Side-chain changes in a minibinder against linear gramicidin synthase subunit B

The binder covered a mostly helical surface of linear gramicidin synthase subunit B from Streptomyces, where aromatic rings lay among serines and acidic side chains. All structures and binding outcomes described here were computed, and none was measured.

Target sequence: MTTDAATATAASTTTVDLLVEIFRDVLRLPDLTARTDFYEAGGDSLTAFQITGRLQEVLGADVPVSLVFAYPTPLELAEVVDADYGTA

Starting binder, 69 residues: SREEEIKKIHLEILDLMSKITKKGVKDEKMKRRALRFITIARNAVYSGQDPDQVTQLIVEILEIILKDI

Modelled complex:
Amino acid sequence: MTTDAATATAASTTTVDLLVEIFRDVLRLPDLTARTDFYEAGGDSLTAFQITGRLQEVLGADVPVSLVFAYPTPLELAEVVDADYGTA
Amino acid sequence: SREEEIKKIHLEILDLMSKITKKGVKDEKMKRRALRFITIARNAVYSGQDPDQVTQLIVEILEIILKDI
Repeated sequence: MTTDAATATAASTTTVDLLVEIFRDVLRLPDLTARTDFYEAGGDSLTAFQITGRLQEVLGADVPVSLVFAYPTPLELAEVVDADYGTA
Repeated sequence: SREEEIKKIHLEILDLMSKITKKGVKDEKMKRRALRFITIARNAVYSGQDPDQVTQLIVEILEIILKDI
């Protein structure tokens, strides 16, 4: 079951915005954009776990840390999250 | 010690994974990302990150690499 109450007003756009905010907070880069690459921003294993940990909290589902490494921008990661975790 | 043995095994596995990635992964973008992921995992070993988390990194990198081979 997704968070349909919040989704009823802002579905896929909410996922991108959420991930931009998580990336900004974890990486301490307030100007980070939806296209900023995790590797170029100086991400490491601990920040990757922090990003997925925050995302797991929101989704209520296990999010493998490898998603951040394979889809290292908020935009790419949001697309996978929407596709795989049923937020469409 | 057991922890030192685990670190050695992790580094050996990561070295093998790097070789497999260089020879076996077809998609150049995914190859570059996998090699950078392996470097991040190696650095986690050197910094003393929790071995269970490093094992998780290794398993997840393997899953990515094996899908692309």

The binder's second helix lay against target Y39 and its third against target F49, and both touched target F69. Each step made one change to the parent sequence, the best design up to that point, and was judged against it.

The first step, E60Y, replaced a third-helix glutamate that touched target P64 and S66 and hydrogen-bonded to the backbone of V65 and S66. The change weakened predicted binding and was dropped. The variant could not be placed reliably, but tyrosine presumably could not mimic a carboxylate accepting backbone hydrogen bonds.

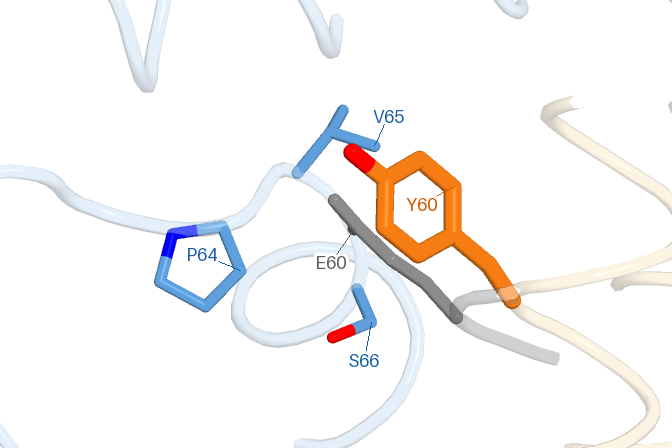
E60Y near target P64, V65 and S66, with the old side chain gray, the new one orange and target residues blue. These views use one predicted model apiece and draw its polar contacts as dashes; the description keeps to bonds found in a majority of the models.

F37G removed a second-helix ring that rested on target S66 and F69. According to the structural model, it increased binding, and it entered the parent sequence. Glycine only grazed target Y39 and F69, but binder I61 now reached F69. The ring may have been an obstacle, keeping its neighbors from settling onto the target.

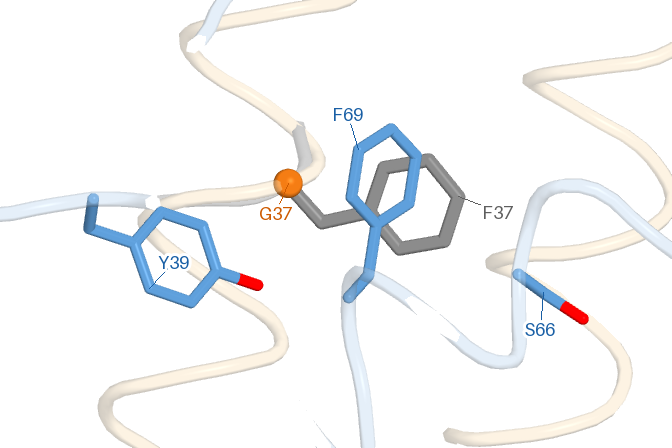
F37G with target Y39, S66 and F69.

The binder was next altered by Q53F, at a third-helix glutamine lying against target F49. Its modelled grip was thereby greatly loosened. The phenylalanine touched target S45 instead, while binder Q49 lost its hydrogen bond to S45, binder Q56 left target F49, and binder R36 lost a salt bridge to target E40. The bulky ring probably displaced useful contacts.

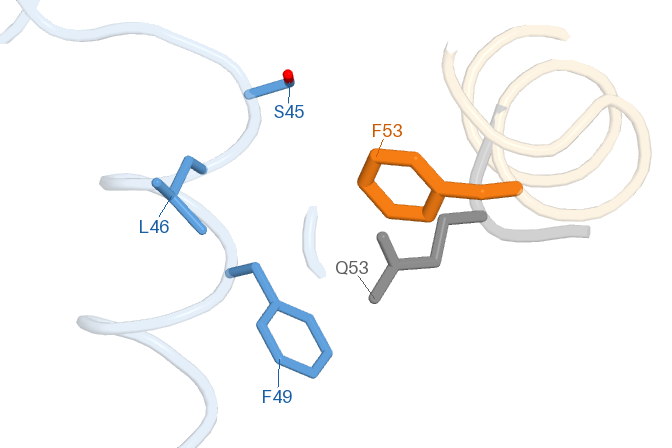
Q53F with target S45, L46 and F49.

Binder I40, in the second helix, nestled among target Y39, D44, S45 and F69. For I40R, the model expected binding to fall steeply, and it gave no dependable arrangement of the complex. A long, charged side chain was likely a poor match for this snug, partly aromatic site.

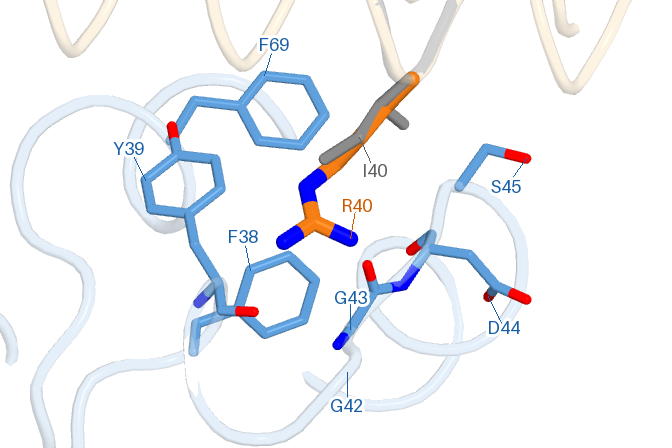
I40R, overlaid on the parent's pose, with target Y39, D44, S45 and F69.

E60W again replaced the glutamate that bonded to the backbone of target V65 and S66. It was predicted to impair binding severely. The model could not settle on a bound position, though the two substitutions together suggested that a large ring was no substitute for the carboxylate.

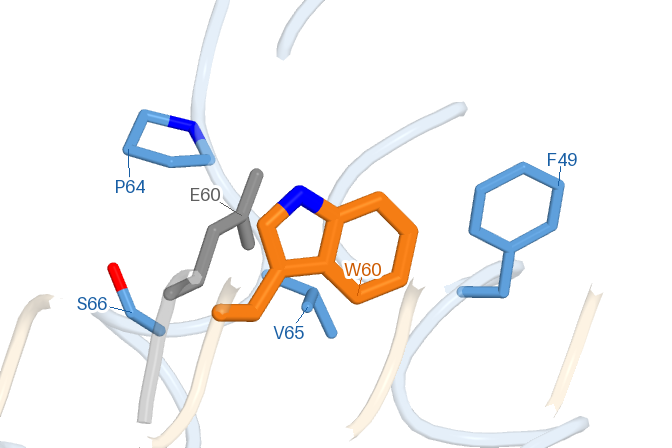
E60W with target F49, P64, V65 and S66.

I40V trimmed one carbon from the isoleucine touching target Y39, D44, S45 and F69. It weakened computed binding. Valine kept all of these except D44, while binder R33 lost its hold on target Y39 and took over from binder M30 in packing against target A70. The site seemed to need isoleucine's full hydrophobic bulk.

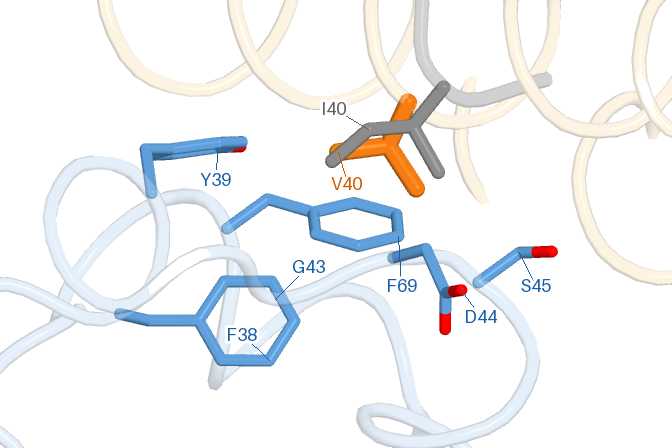
I40V with target Y39, D44, S45 and F69.

K29L replaced a second-helix lysine that only brushed target E76. According to the structural model, it sharply decreased binding, leaving no trustworthy pose. So faint a contact hardly explained the size of the loss, although a greasy residue may have been unwelcome beside an acid.

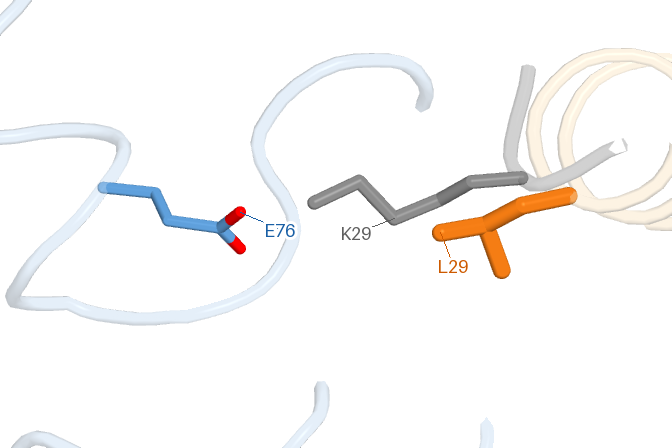
K29L, overlaid on the parent's pose, with target E76.

Q56W altered the third helix where glutamine leaned on target F49. The binder's predicted grip loosened. Tryptophan still touched F49, but binder Q53 no longer did, and binder E60 lost its hydrogen bond to the target V65 backbone while gaining one to S66. The larger ring perhaps nudged the helix out of position.

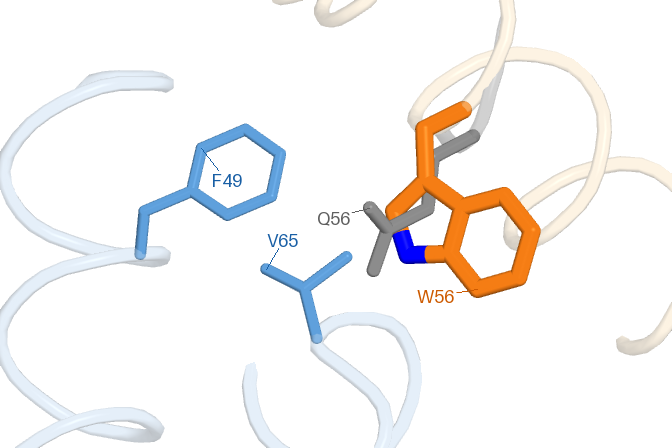
Q56W with target F49 and V65.

Q53D put a shorter, acidic residue in place of the glutamine beside target F49. The model expected binding to hold, and the parent sequence stayed as it was. Aspartate kept the F49 contact, suggesting that a modest polar side chain was enough here.

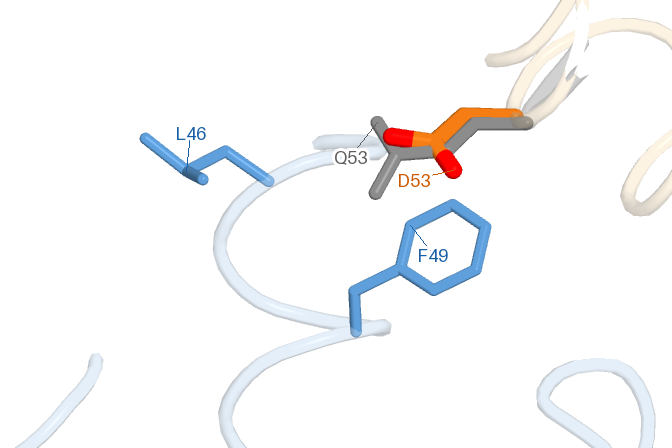
Q53D with target L46 and F49.

I61L exchanged the third-helix isoleucine on target F69 for its isomer. It was predicted to improve binding and was carried forward alongside F37G. Leucine touched the same ring, so the contacts did not explain the gain. Its branch lies farther from the backbone, which generally suits helices and may have given a closer fit.

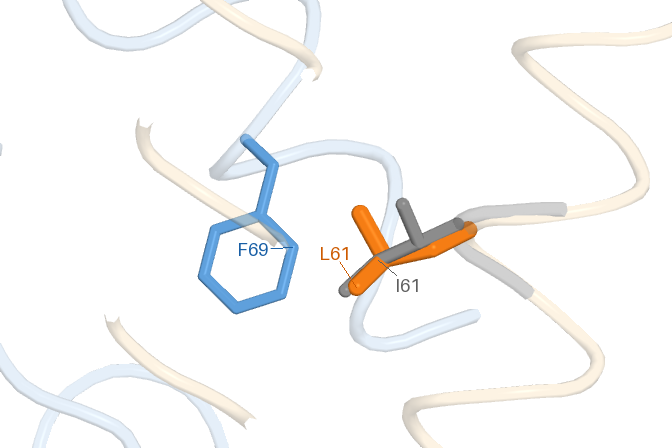
I61L with target F69.

L61Y then replaced that leucine against target F69 with an aromatic residue. It greatly weakened predicted binding. Tyrosine still met F69, but binder M30 parted from target A70 and binder Q49 from target L46. Extra bulk here plausibly pried other parts of the interface apart.

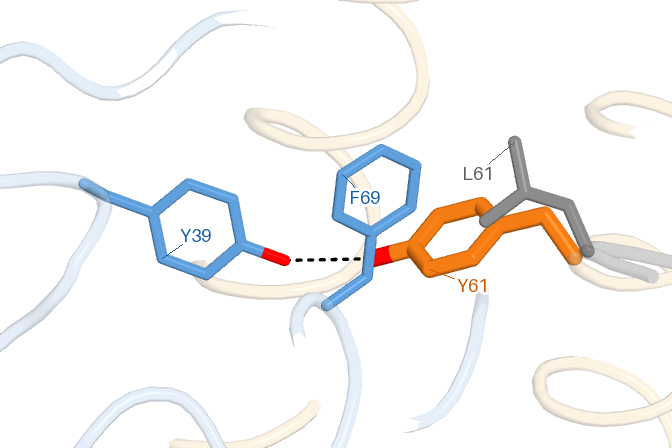
L61Y with target Y39 and F69.

R33N shortened a second-helix arginine that touched target Y39 and P72, made backbone hydrogen bonds with Y39 and A70, and formed a salt bridge with E76. According to the structural model, it increased binding, and it was kept. Asparagine preserved both hydrogen bonds and the P72 contact, giving up the salt bridge and the packing on Y39. Binder R36 now paired with target D37, and binder I64 reached target A70. A compact polar residue may have let both helices seat better.

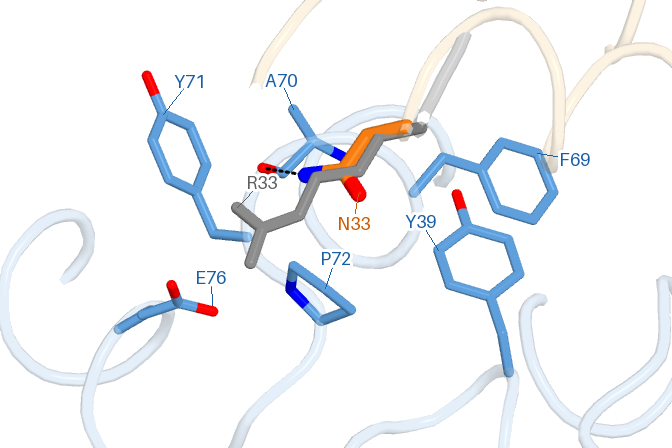
R33N with target Y39, A70, P72 and E76.

The binder was then altered by I64H, where the third helix rested on target S66 and A70. Its modelled grip was thereby tightened, and the change joined the parent sequence. Histidine kept both contacts and added target Y71, although binder M30 left target A70 and binder E60 lost its bond to the target S66 backbone. A longer reach, or the absence of branching next to the backbone, may have helped.

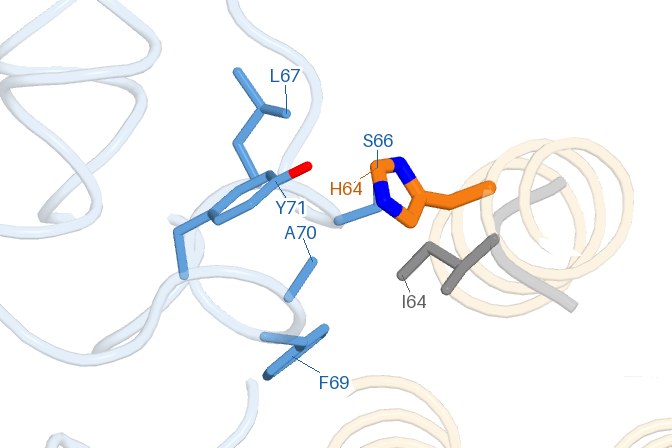
I64H with target S66, A70 and Y71.

By this point binder Q53 only skimmed target L46 and F49. For Q53G, the model expected binding to fall. Glycine retained just a faint touch on F49. With so little contact to lose, the cost may have come from glycine's flexibility in a helix, with no crowding relieved in return.

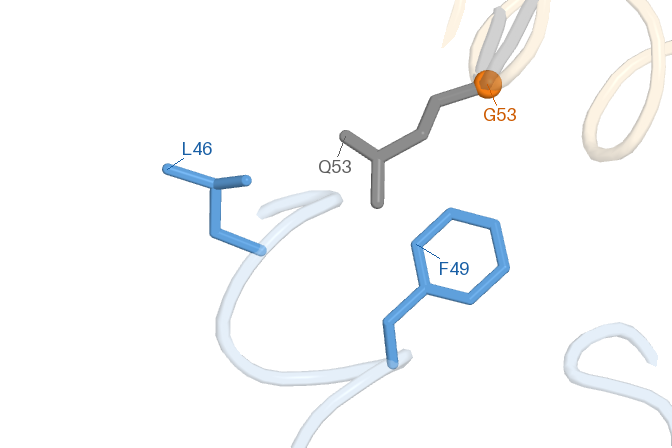
Q53G with target L46 and F49.

Q56V placed a small hydrophobic residue where glutamine met target F49. It was predicted to make little difference to binding and was not kept. Valine also lay against F49, so this position seemed more sensitive to excess size than to polarity.

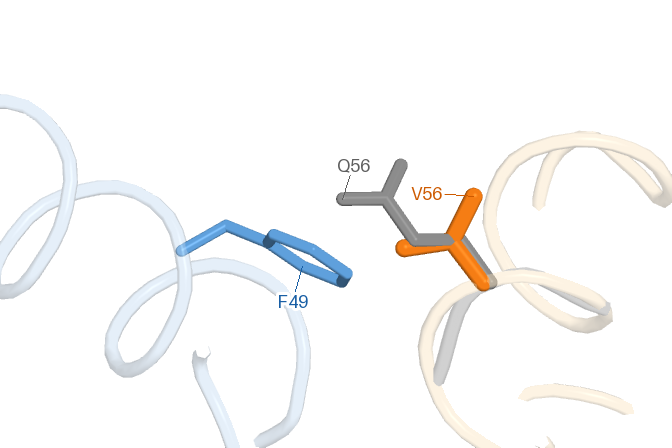
Q56V with target F49.

K29H replaced a lysine that by now formed a salt bridge with target E76. It had essentially no effect on predicted binding, and lysine stayed. Histidine hydrogen-bonded to the same acid. Set beside the leucine result, this suggested that a polar partner for E76 mattered more than a full positive charge.

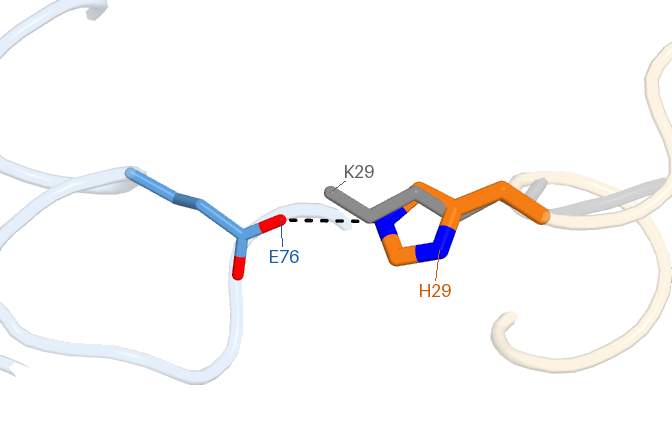
K29H with target E76.

R36E reversed the charge of a second-helix arginine that paired with target D37 and lay on Y39. According to the structural model, it decreased binding markedly. Glutamate still touched Y39, and binder R32 took over the salt bridge, but binder E60 and H64 lost packing against target V65 and S66, respectively. Repulsion from target D37 and E40 was a likely cause.

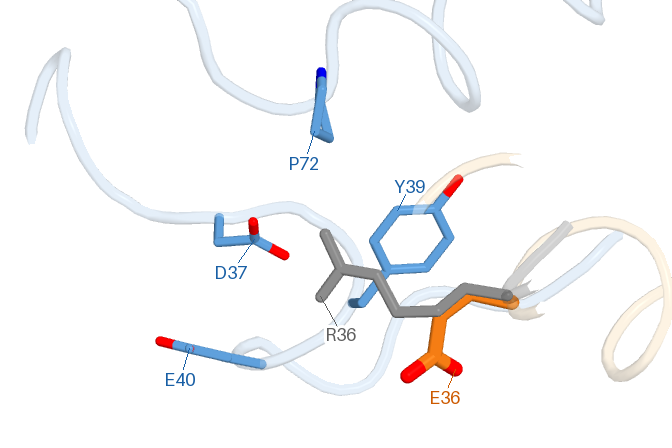
R36E with target D37, Y39, E40 and P72.

Q49Y altered the loop between the two binding helices, where glutamine hydrogen-bonded to target S45 and touched L46. The computed grip became far looser. Tyrosine kept the L46 contact but not the hydrogen bond. Binder L57 gained target V65 while binder H64 lost target S66, suggesting that the ring both removed a polar anchor and shifted the third helix.

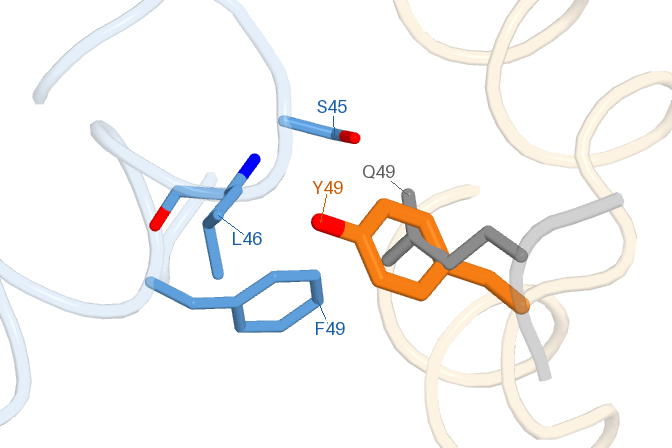
Q49Y with target S45, L46 and F49.

Binder H64 lay against target S66, A70 and Y71. For H64M, the model expected binding to hold, and histidine was retained. Methionine traded target Y71 for F69, while binder M30 regained target A70 and binder E60 its bond to the target S66 backbone. The Y71 contact thus appeared replaceable.

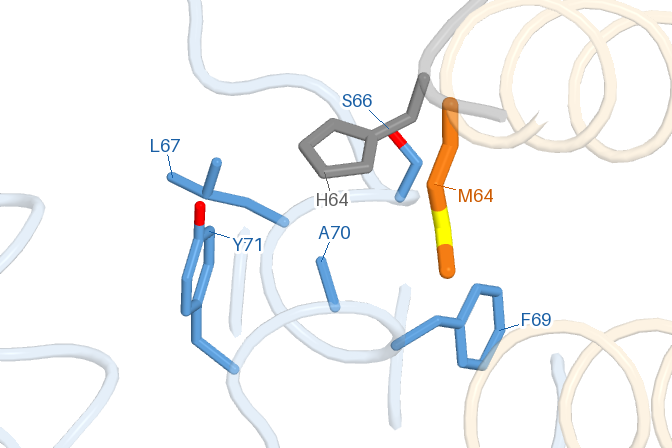
H64M with target S66, F69, A70 and Y71.

The best design of the series carried R33N+F37G+I61L+I64H. It had a confidently modelled interface and was predicted to bind far better than the starting binder.

Its sequence: SREEEIKKIHLEILDLMSKITKKGVKDEKMKRNALRGITIARNAVYSGQDPDQVTQLIVELLEHILKDI

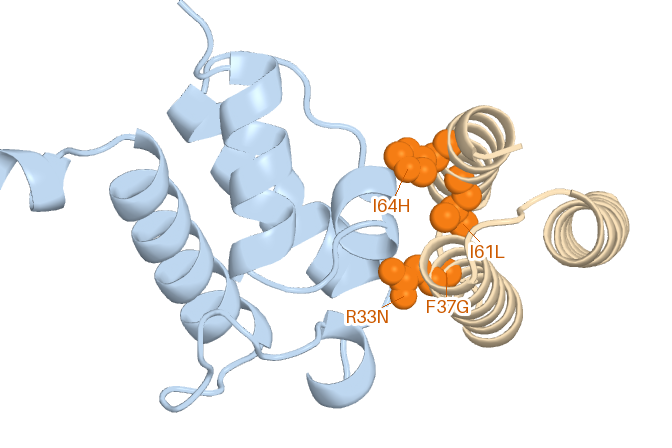
The final complex, with the target pale blue, the binder pale orange and side chains that differ from the start as orange spheres.

Overall, the predictions favored a closely fitted aliphatic center around target F69, built from binder I40, L57 and L61, with glycine rather than phenylalanine at binder position 37. Size mattered in both directions, since valine at binder position 40 and tyrosine at 61 each fared worse.

Around that center they favored polar anchors on the binder: lysine or histidine at 29 facing target E76, asparagine at 33 bonding to target Y39 and A70, arginine at 36 beside target D37, glutamine at 49 for target S45, and glutamate at 60 for the target V65 backbone. Along the binder's third helix, glutamine or aspartate suited position 53, glutamine or valine suited 56, and histidine or methionine suited 64.

The predictions disfavored large aromatic rings at binder positions 49, 53, 56, 60 and 61, despite the aromatic character of the target surface. They also argued against leucine at binder position 29, an acid at 36, arginine at 40 and glycine at 53.